The surface this nanobody covers on its target, a 4'-phosphopantetheinyl transferase superfamily protein from Cyclobacteriaceae, is made of helices and adjoining loops, with hydrophobic side chains set among charged ones. All structures and effects described here are computed predictions, not measurements.

Target sequence: MKSFIGTDIESIERFQRLWTKKPHLLEKLFFSSELEKAKSSNHSAKHLTGLWCAKEAVLKAFAPVLELEVTLIEITKNPKGYPEAIIHHSEISSINYHLSISISHTGEMATATALVQILR

Starting nanobody: QVQLVESGGGLVQAGGSLRLSCAASGINILYYDLAWYRQDPGKQRALVARIDRFEDTTYDDSVKGRFTISRDNAKNTVHLQMNSLKPEDTAVYYCNADREFRKLNYWGQGTQVTVSS

Modelled complex:
């Protein structure tokens, strides 16, 4: 059994500019479900920055096992409100894993950590 | 498999303009930071302009206000619009694509820009 970790940190101000000035780029990088949740949140750019960090963290944690890109990683919530991910890769079902994600913010930055545990 | 192919270089008189283009194949530039570098004889390549995945740009001070980097993710291309060219801009210009986490760093073959007085 092996465990792999990924982390990412990003400026909320950068995503505020993207939200305001470059919505078409965001549509290429995020799932519509993710953008709708950010739009409905109290602070759209802050929420979206956290989702981005989560996507990057998941990508990095999976890198030893499966080559991914951010457009294959959809961040969701479980019923208790914690972040989870749907991995849109044809090989994902052949991998027995557990994925944990945590997202944190300050007023200026978002960060996320992902832990992938490869099970027997 | 991964190729970056520059075009648009050449000879131009001082004060003129050129538009450099770089066509990528074998990668999707959506995920990459892109840049143009220049190389003078006997020196290391130096950054001229950079545009990251979020379209934020950085320019060397000597070209700021004269050069504009842009990317077209749909066409998988990056461009450098070079205005108000000076003889000092004469160099070989290289296209670069970088995905730092994966240590993937690709270079084109270069295109000569020559600015005559």
């Amino acid at each position: 059994m092996k465990s792999f970790i990924g982390t990412d940190i990003e400026s909320i101000e950068r995503f505020q500019r993207l939200w305001t000035k470059k919505p078409h780029l965001l549509e290429k990088l995020f799932f519509s479900s993710e953008l709708e949740k950010a739009k409905s949140s109290n602070h759209s750019a802050k929420h979206l920055t956290g989702l981005w960090c989560a996507k990057e963290a998941v990508l990095k944690a999976f890198a030893p096992v499966l080559e991914l890109e951010v457009t294959l990683i959809e961040i969701t919530k479980n019923p208790k409100g914690y972040p989870e991910a749907i991995i849109h890769h044809s090989e994902i079902s052949s991998i027995n894993y557990h994925l944990s994600i945590s997202i944190s913010h300050t007023g200026e930055m978002a960060t996320a950590t992902a832990l992938v545990q490869i099970l027997r | 498999q991964v190729q970056l192919v520059e075009s648009g270089g050449g000879l131009v008189q001082a004060g003129g303009s050129l538009r450099l283009s770089c066509a990528a194949s074998g990668i999707n530039i959506l995920y990459y930071d892109l840049a143009w570098y220049r190389q003078d004889p006997g020196k290391q390549r130096a950054l001229v302009a950079r545009i990251d995945r979020f379209e934020d740009t950085t320019y060397d001070d000597s070209v700021k206000g004269r050069f504009t980097i842009s990317r077209d993710n749909a066409k998988n291309t990056v461009h450098l619009q070079m205005n108000s060219l000076k003889p000092e801009d004469t160099a070989v210009y290289y296209c670069n694509a970088d995905r730092e986490f994966r240590k993937l760093n690709y270079w084109g073959q270069g295109t000569q820009v020559t600015v005559s007085s």

Numbering runs sequentially along each chain, not by an antibody scheme. Every swap is in the binder, and each round is compared with the working design, the best one so far.

Round 1 combines Leu30Ile, Arg53Phe and Arg102His. Leu30 rests on target Leu29, Arg53 pairs with target Glu56, and Arg102 pairs with target Glu67 and Glu69 while hydrogen bonding to the Leu68 backbone. The modelled interaction gets much weaker, with no reliable pose. Losing both arginines' salt bridges may be responsible, though the swaps cannot be separated.

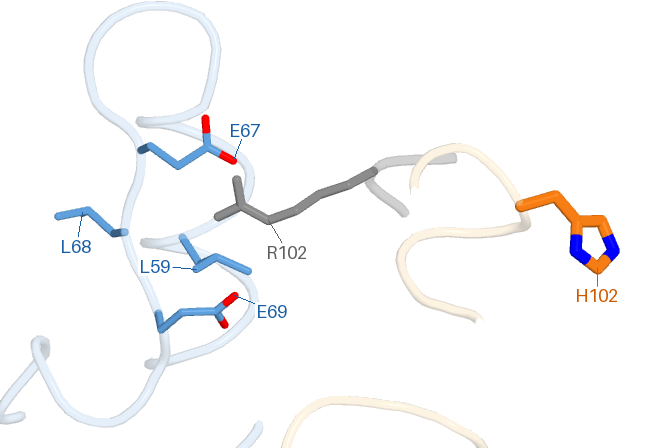
Arg102His laid onto the earlier pose near target Glu67, Leu68 and Glu69, with the old side chain gray, the new one orange and target residues blue. Here and below, any dashes link polar atoms that lie close in one sampled model; the text goes by what most predictions agree on, which may be fewer bonds.

Round 2 tries Asp52Glu, Phe54Pro and Phe101Leu. Asp52 forms a salt bridge with target Arg14, Phe54 sits against target Arg14, Phe15, Leu18 and Trp52, and Phe101 lies on target Lys60 and Ala63. The result is a far weaker modelled interaction and an uncertain placement. Two aromatic rings disappear together, and proline may also distort CDR2.

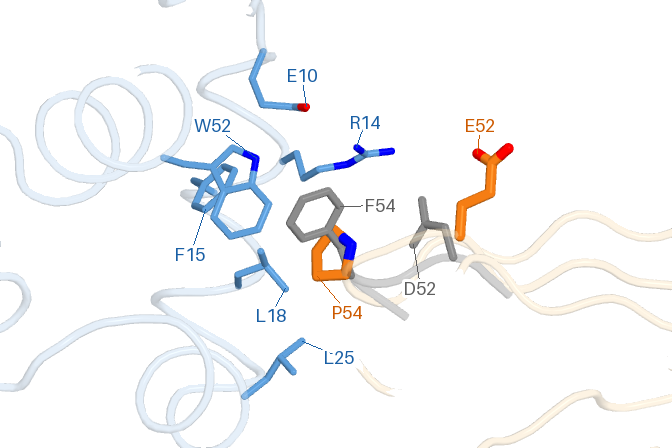
Phe54Pro and Asp52Glu on the earlier pose, near target Arg14, Phe15, Leu18 and Trp52.

Round 3 brings Glu55Leu, Arg99Glu and Arg102Ile. Glu55 pairs with target Lys22 and touches Leu25, while both CDR3 arginines pair with target Glu69. The modelled interaction weakens sharply, and no pose can be trusted. Stripping salt bridges and placing an acid near an acidic loop is a plausible cause.

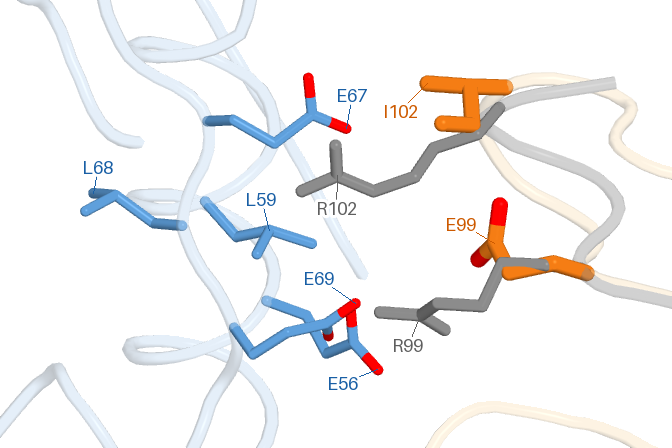
Arg102Ile and Arg99Glu on the earlier pose, near target Glu67, Leu68 and Glu69.

Round 4 makes Asp56Glu, Glu100Lys and Arg102Tyr. Asp56 pairs with target Arg14 and Arg17, Glu100 has no lasting contact, and Arg102 holds the target's Glu67 to Glu69 loop. The modelled interaction gets stronger, and all three swaps enter the working design. The binder's Glu56 keeps both salt bridges and leans on Arg14, while Lys100 stays free. Tyr102 gives up the arginine's charge pairs but lies on target Leu59 and Glu67 and retains the backbone hydrogen bond. Phe54 also reaches target Leu29, and Phe101 reaches Leu59. Added hydrophobic packing may explain the gain, but no single swap can be credited.

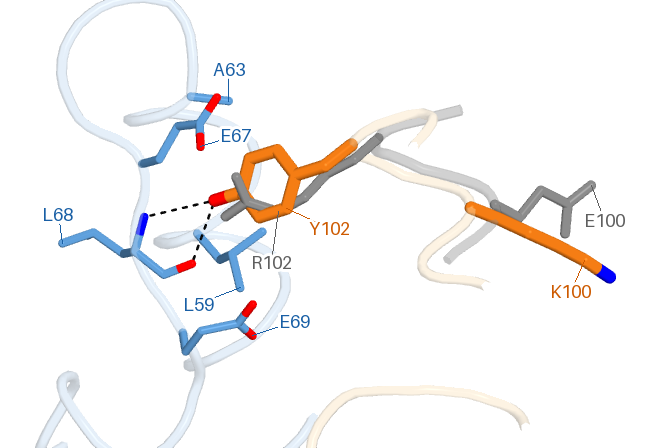
Arg102Tyr and Glu100Lys near target Leu59, Glu67, Leu68 and Glu69.

Round 5 tests Tyr31His in CDR1, where tyrosine lies against target Glu69 and Thr71 and hydrogen bonds to the latter. This strengthens the modelled interaction and is carried forward. Histidine makes the same contacts, so they do not explain the gain, although a smaller polar ring may fit more easily.

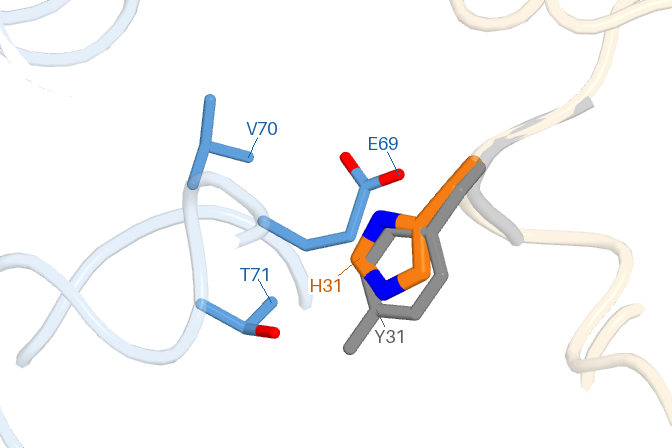
Tyr31His beside target Glu69, Val70 and Thr71.

Round 6 joins Arg53Trp, Glu55Ile and Phe101His. Arg53 lies on target Trp52 and pairs with target Glu56, Glu55 pairs with target Lys22, and Phe101 covers target Leu59, Lys60 and Ala63. The modelled interaction is much weaker, without a dependable pose. The swaps remove two charge pairs and make a packing ring more polar, any of which could matter.

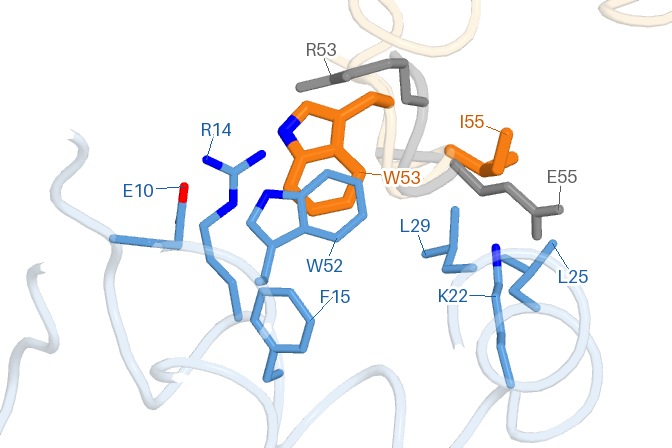
Arg53Trp and Glu55Ile near target Lys22, Leu25 and Trp52.

In round 7, Asp52Asn replaces an acid that pairs with target Arg14. The modelled interaction becomes stronger, and Asn52 joins the working design. It only grazes Arg14. The binder's Glu56 already pairs with that arginine, so a neutral amide may relieve crowding of negative charge in CDR2.

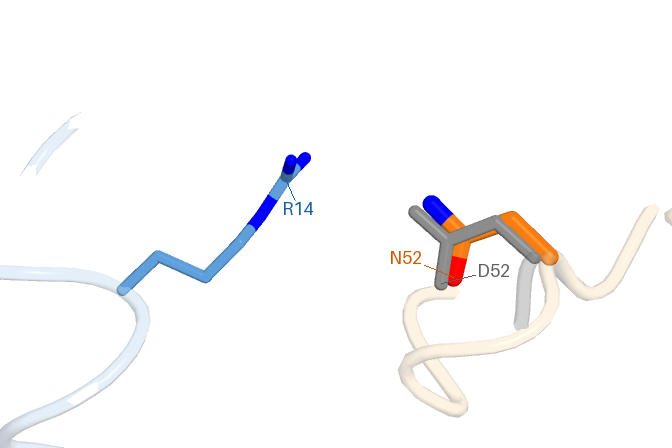
Asp52Asn beside target Arg14.

Round 8 is Phe54Leu, at the ring nestled among target Arg14, Phe15, Leu18 and Trp52. A much weaker modelled interaction follows. Leucine touches the same residues, and new contacts appear elsewhere, including a hydrogen bond from Arg99 to the target's Leu68 backbone. The contacts alone do not account for the loss, but leucine probably fills this site less well than a flat ring.

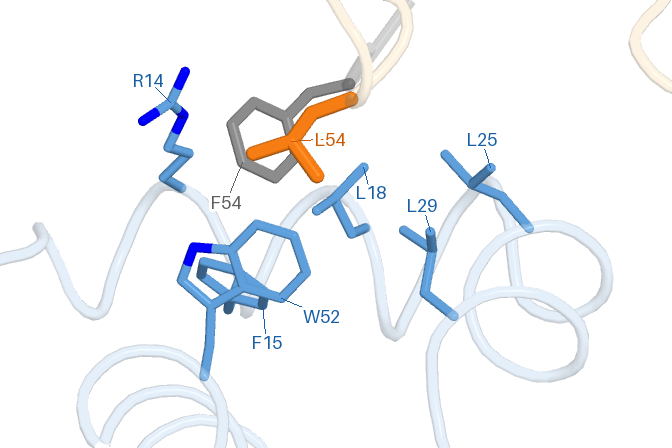
Phe54Leu among target Arg14, Phe15, Leu18 and Trp52.

Round 9 tries Tyr102Ile, where tyrosine covers target Leu59 and Glu67 and bonds to the Leu68 backbone. The modelled interaction gets weaker. Isoleucine holds no lasting contact, presumably because it lacks the reach and the hydrogen-bonding tip.

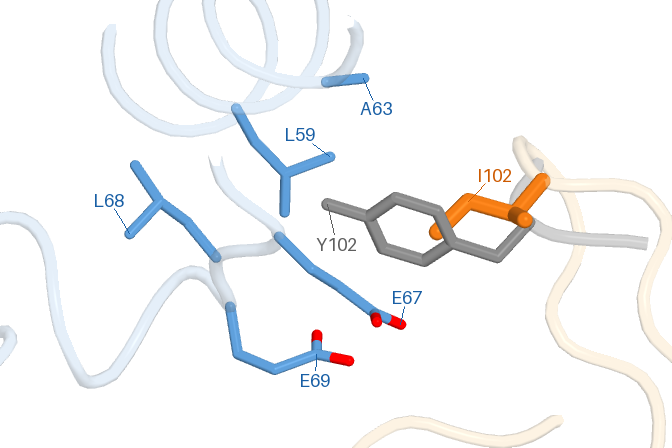
Tyr102Ile near target Leu59, Glu67 and Leu68.

Round 10 combines Asn52Asp, Asp98Ile and Arg99Ser. Asn52 brushes target Arg14, Asp98 has no regular partner, and Arg99 pairs with target Glu69. Together they leave the modelled interaction far weaker. Asp52 regains its salt bridge, while neither Ile98 nor Ser99 settles on the target. Undoing round 7 and losing the Glu69 pairing probably both contribute.

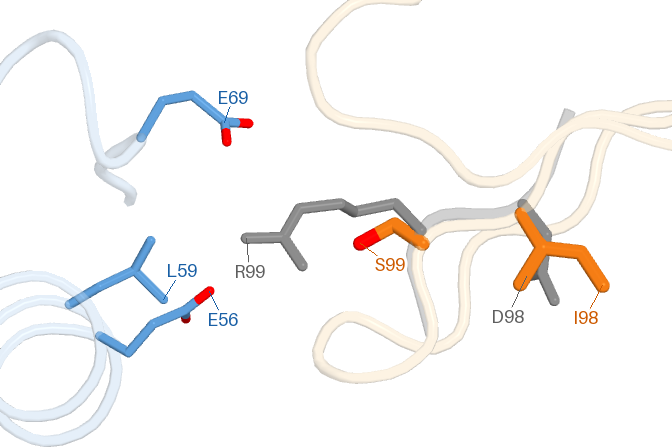
Arg99Ser and Asp98Ile near target Glu56, Leu59 and Glu69.

Round 11 makes Tyr32Phe, Asp98Leu and Arg99His. Of the old residues, only Arg99 holds the target, through Glu69. The modelled interaction is about unchanged, so the working design stays. Phe32 and Leu98 make no lasting contact, but His99 hydrogen bonds to Glu69, suggesting that a polar link can stand in for the salt bridge.

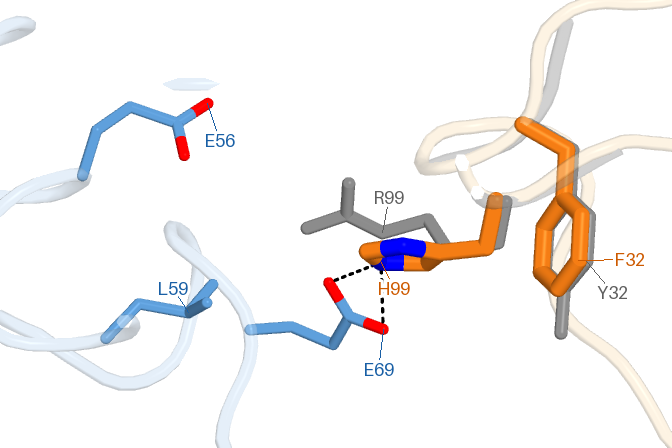
Arg99His and Tyr32Phe near target Glu56, Leu59 and Glu69.

Round 12 puts Phe54Ile into the site lined by target Arg14, Phe15, Leu18 and Trp52. The modelled interaction becomes much weaker, and the pose is unresolved. Like leucine, isoleucine lacks the aromatic face, and its branch near the backbone may fit poorly.

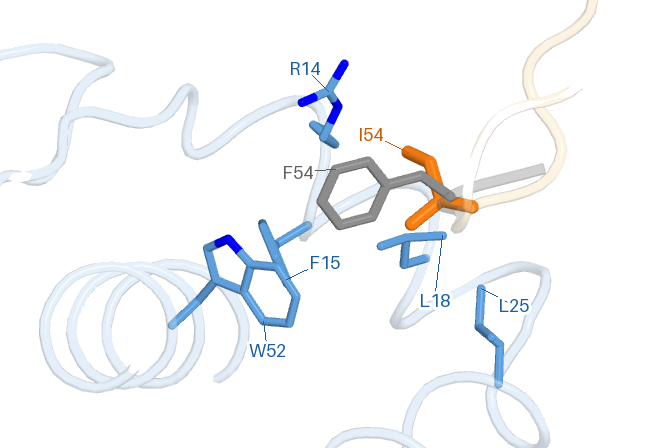
Phe54Ile on the earlier pose, among target Arg14, Phe15, Leu18 and Trp52.

Round 13 tests His31Ser, replacing the ring that touches target Glu69 and bonds to Thr71. This gives a weaker modelled interaction. Serine hydrogen bonds to Glu69 instead, and Tyr102 picks up target Ala63, but these apparently do not repay the lost packing and Thr71 bond.

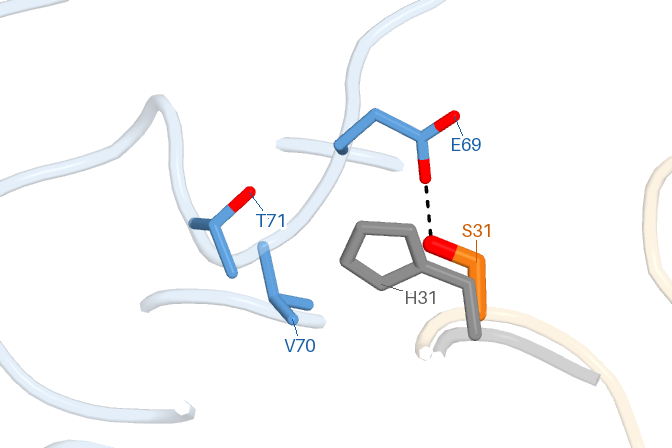
His31Ser beside target Glu69, Val70 and Thr71.

Round 14 is Phe54Trp, enlarging the ring that meets target Arg14, Phe15, Leu18 and Trp52. The modelled interaction weakens, though less than with leucine or isoleucine. Tryptophan keeps these partners except Phe15. The site seems to prefer an aromatic ring of phenylalanine's size.

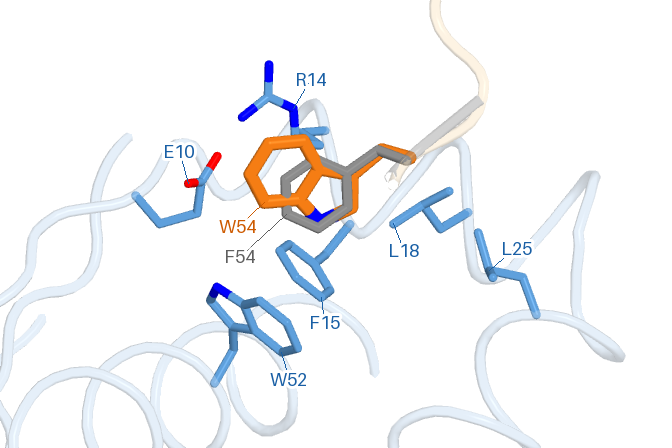
Phe54Trp among target Arg14, Phe15, Leu18 and Trp52.

Round 15 brings His31Lys, Glu56Phe and Phe101Leu. His31 bonds to target Thr71, the binder's Glu56 pairs with target Arg14 and Arg17, and Phe101 covers target Leu59, Lys60 and Ala63. The modelled interaction ends up far weaker, with no credible pose. All three CDRs lose a contact residue at once, so the cause cannot be narrowed down.

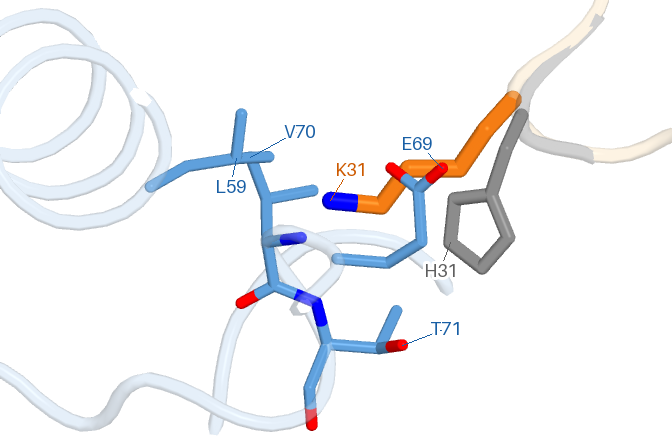
His31Lys on the earlier pose, near target Glu69, Val70 and Thr71.

Round 16 combines His31Tyr, Glu56Asp and Arg99Tyr, whose old residues hold target Thr71, the Arg14 and Arg17 pair, and Glu69, respectively. The modelled interaction gets much weaker. Asp56 keeps both salt bridges, but Tyr31 fails to recover its earlier contacts and Tyr99 only skims target Leu59 and Leu68. The loosened hold around Glu69 and Thr71 is a likely cause.

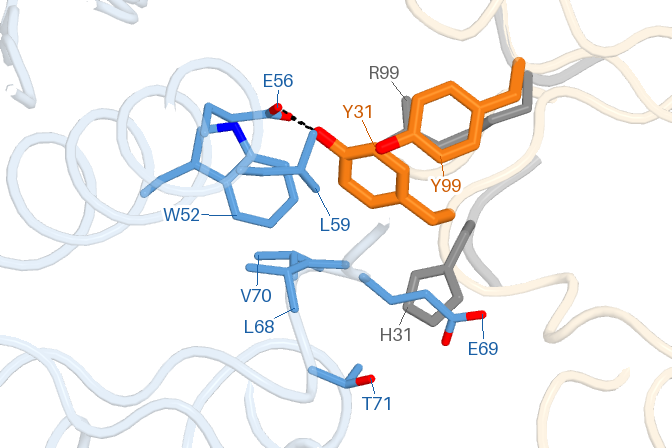
His31Tyr and Arg99Tyr near target Leu59, Leu68, Glu69 and Thr71.

Round 17, Tyr102Ala, trims the side chain that spans target Leu59, Glu67 and Leu68. The modelled interaction is weaker for it. Alanine, like isoleucine, makes no lasting contact, which supports a role for tyrosine's reach and hydrogen bond.

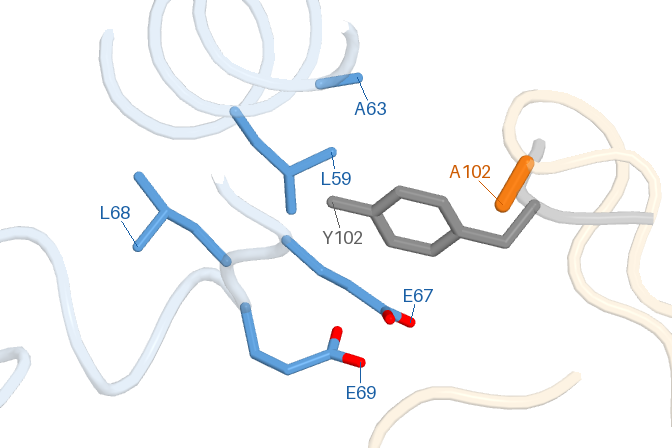
Tyr102Ala near target Leu59, Glu67 and Leu68.

Round 18 tests Arg53Ser, where arginine lies on target Trp52 and pairs with target Glu56. The swap weakens the modelled interaction. Serine just brushes target Leu25, and Phe54 gains target Leu29. The short, neutral side chain probably cannot replace either the charge or the packing.

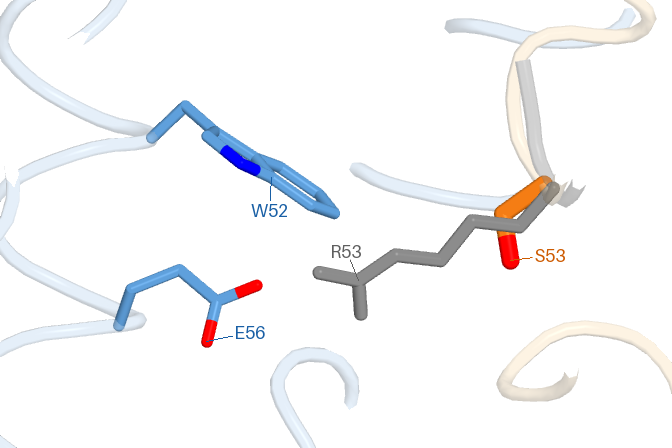
Arg53Ser near target Trp52 and Glu56.

The best design overall is the one from round 7, carrying Tyr31His, Asp52Asn, Asp56Glu, Glu100Lys and Arg102Tyr. Its modelled interaction is far stronger than the starting nanobody's, and its interface is predicted with confidence.

Final nanobody: QVQLVESGGGLVQAGGSLRLSCAASGINILHYDLAWYRQDPGKQRALVARINRFEETTYDDSVKGRFTISRDNAKNTVHLQMNSLKPEDTAVYYCNADRKFYKLNYWGQGTQVTVSS

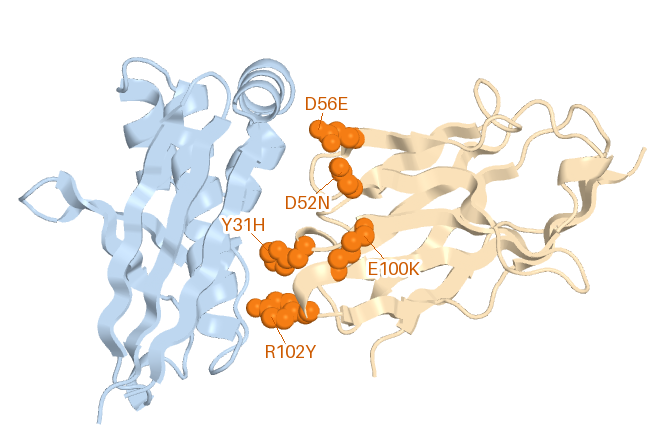
The final complex, with the target pale blue, the binder pale orange and the side chains that differ from the start as orange spheres.

The predictions favor a binder that sets rings against this target's hydrophobic patches and matches the charges around them. The clearest preference is phenylalanine at binder position 54, against target Phe15, Leu18 and Trp52. Tyrosine suits position 102, reaching target Leu59 and the Leu68 backbone, and histidine suits 31, beside target Thr71. Arginine at 53 serves target Glu56, while arginine, or possibly histidine, at 99 serves target Glu69. Position 52 does better with neutral asparagine than with aspartate.

Binder Leu30 and Phe101 supply further packing, and binder Glu55 and Glu56 meet target Lys22, Arg14 and Arg17, though these positions change only in combinations, so their individual worth is uncertain. The predictions disfavor aliphatic or oversized replacements at 54, short side chains at 31, 53 and 102, and removing several charge pairs at once.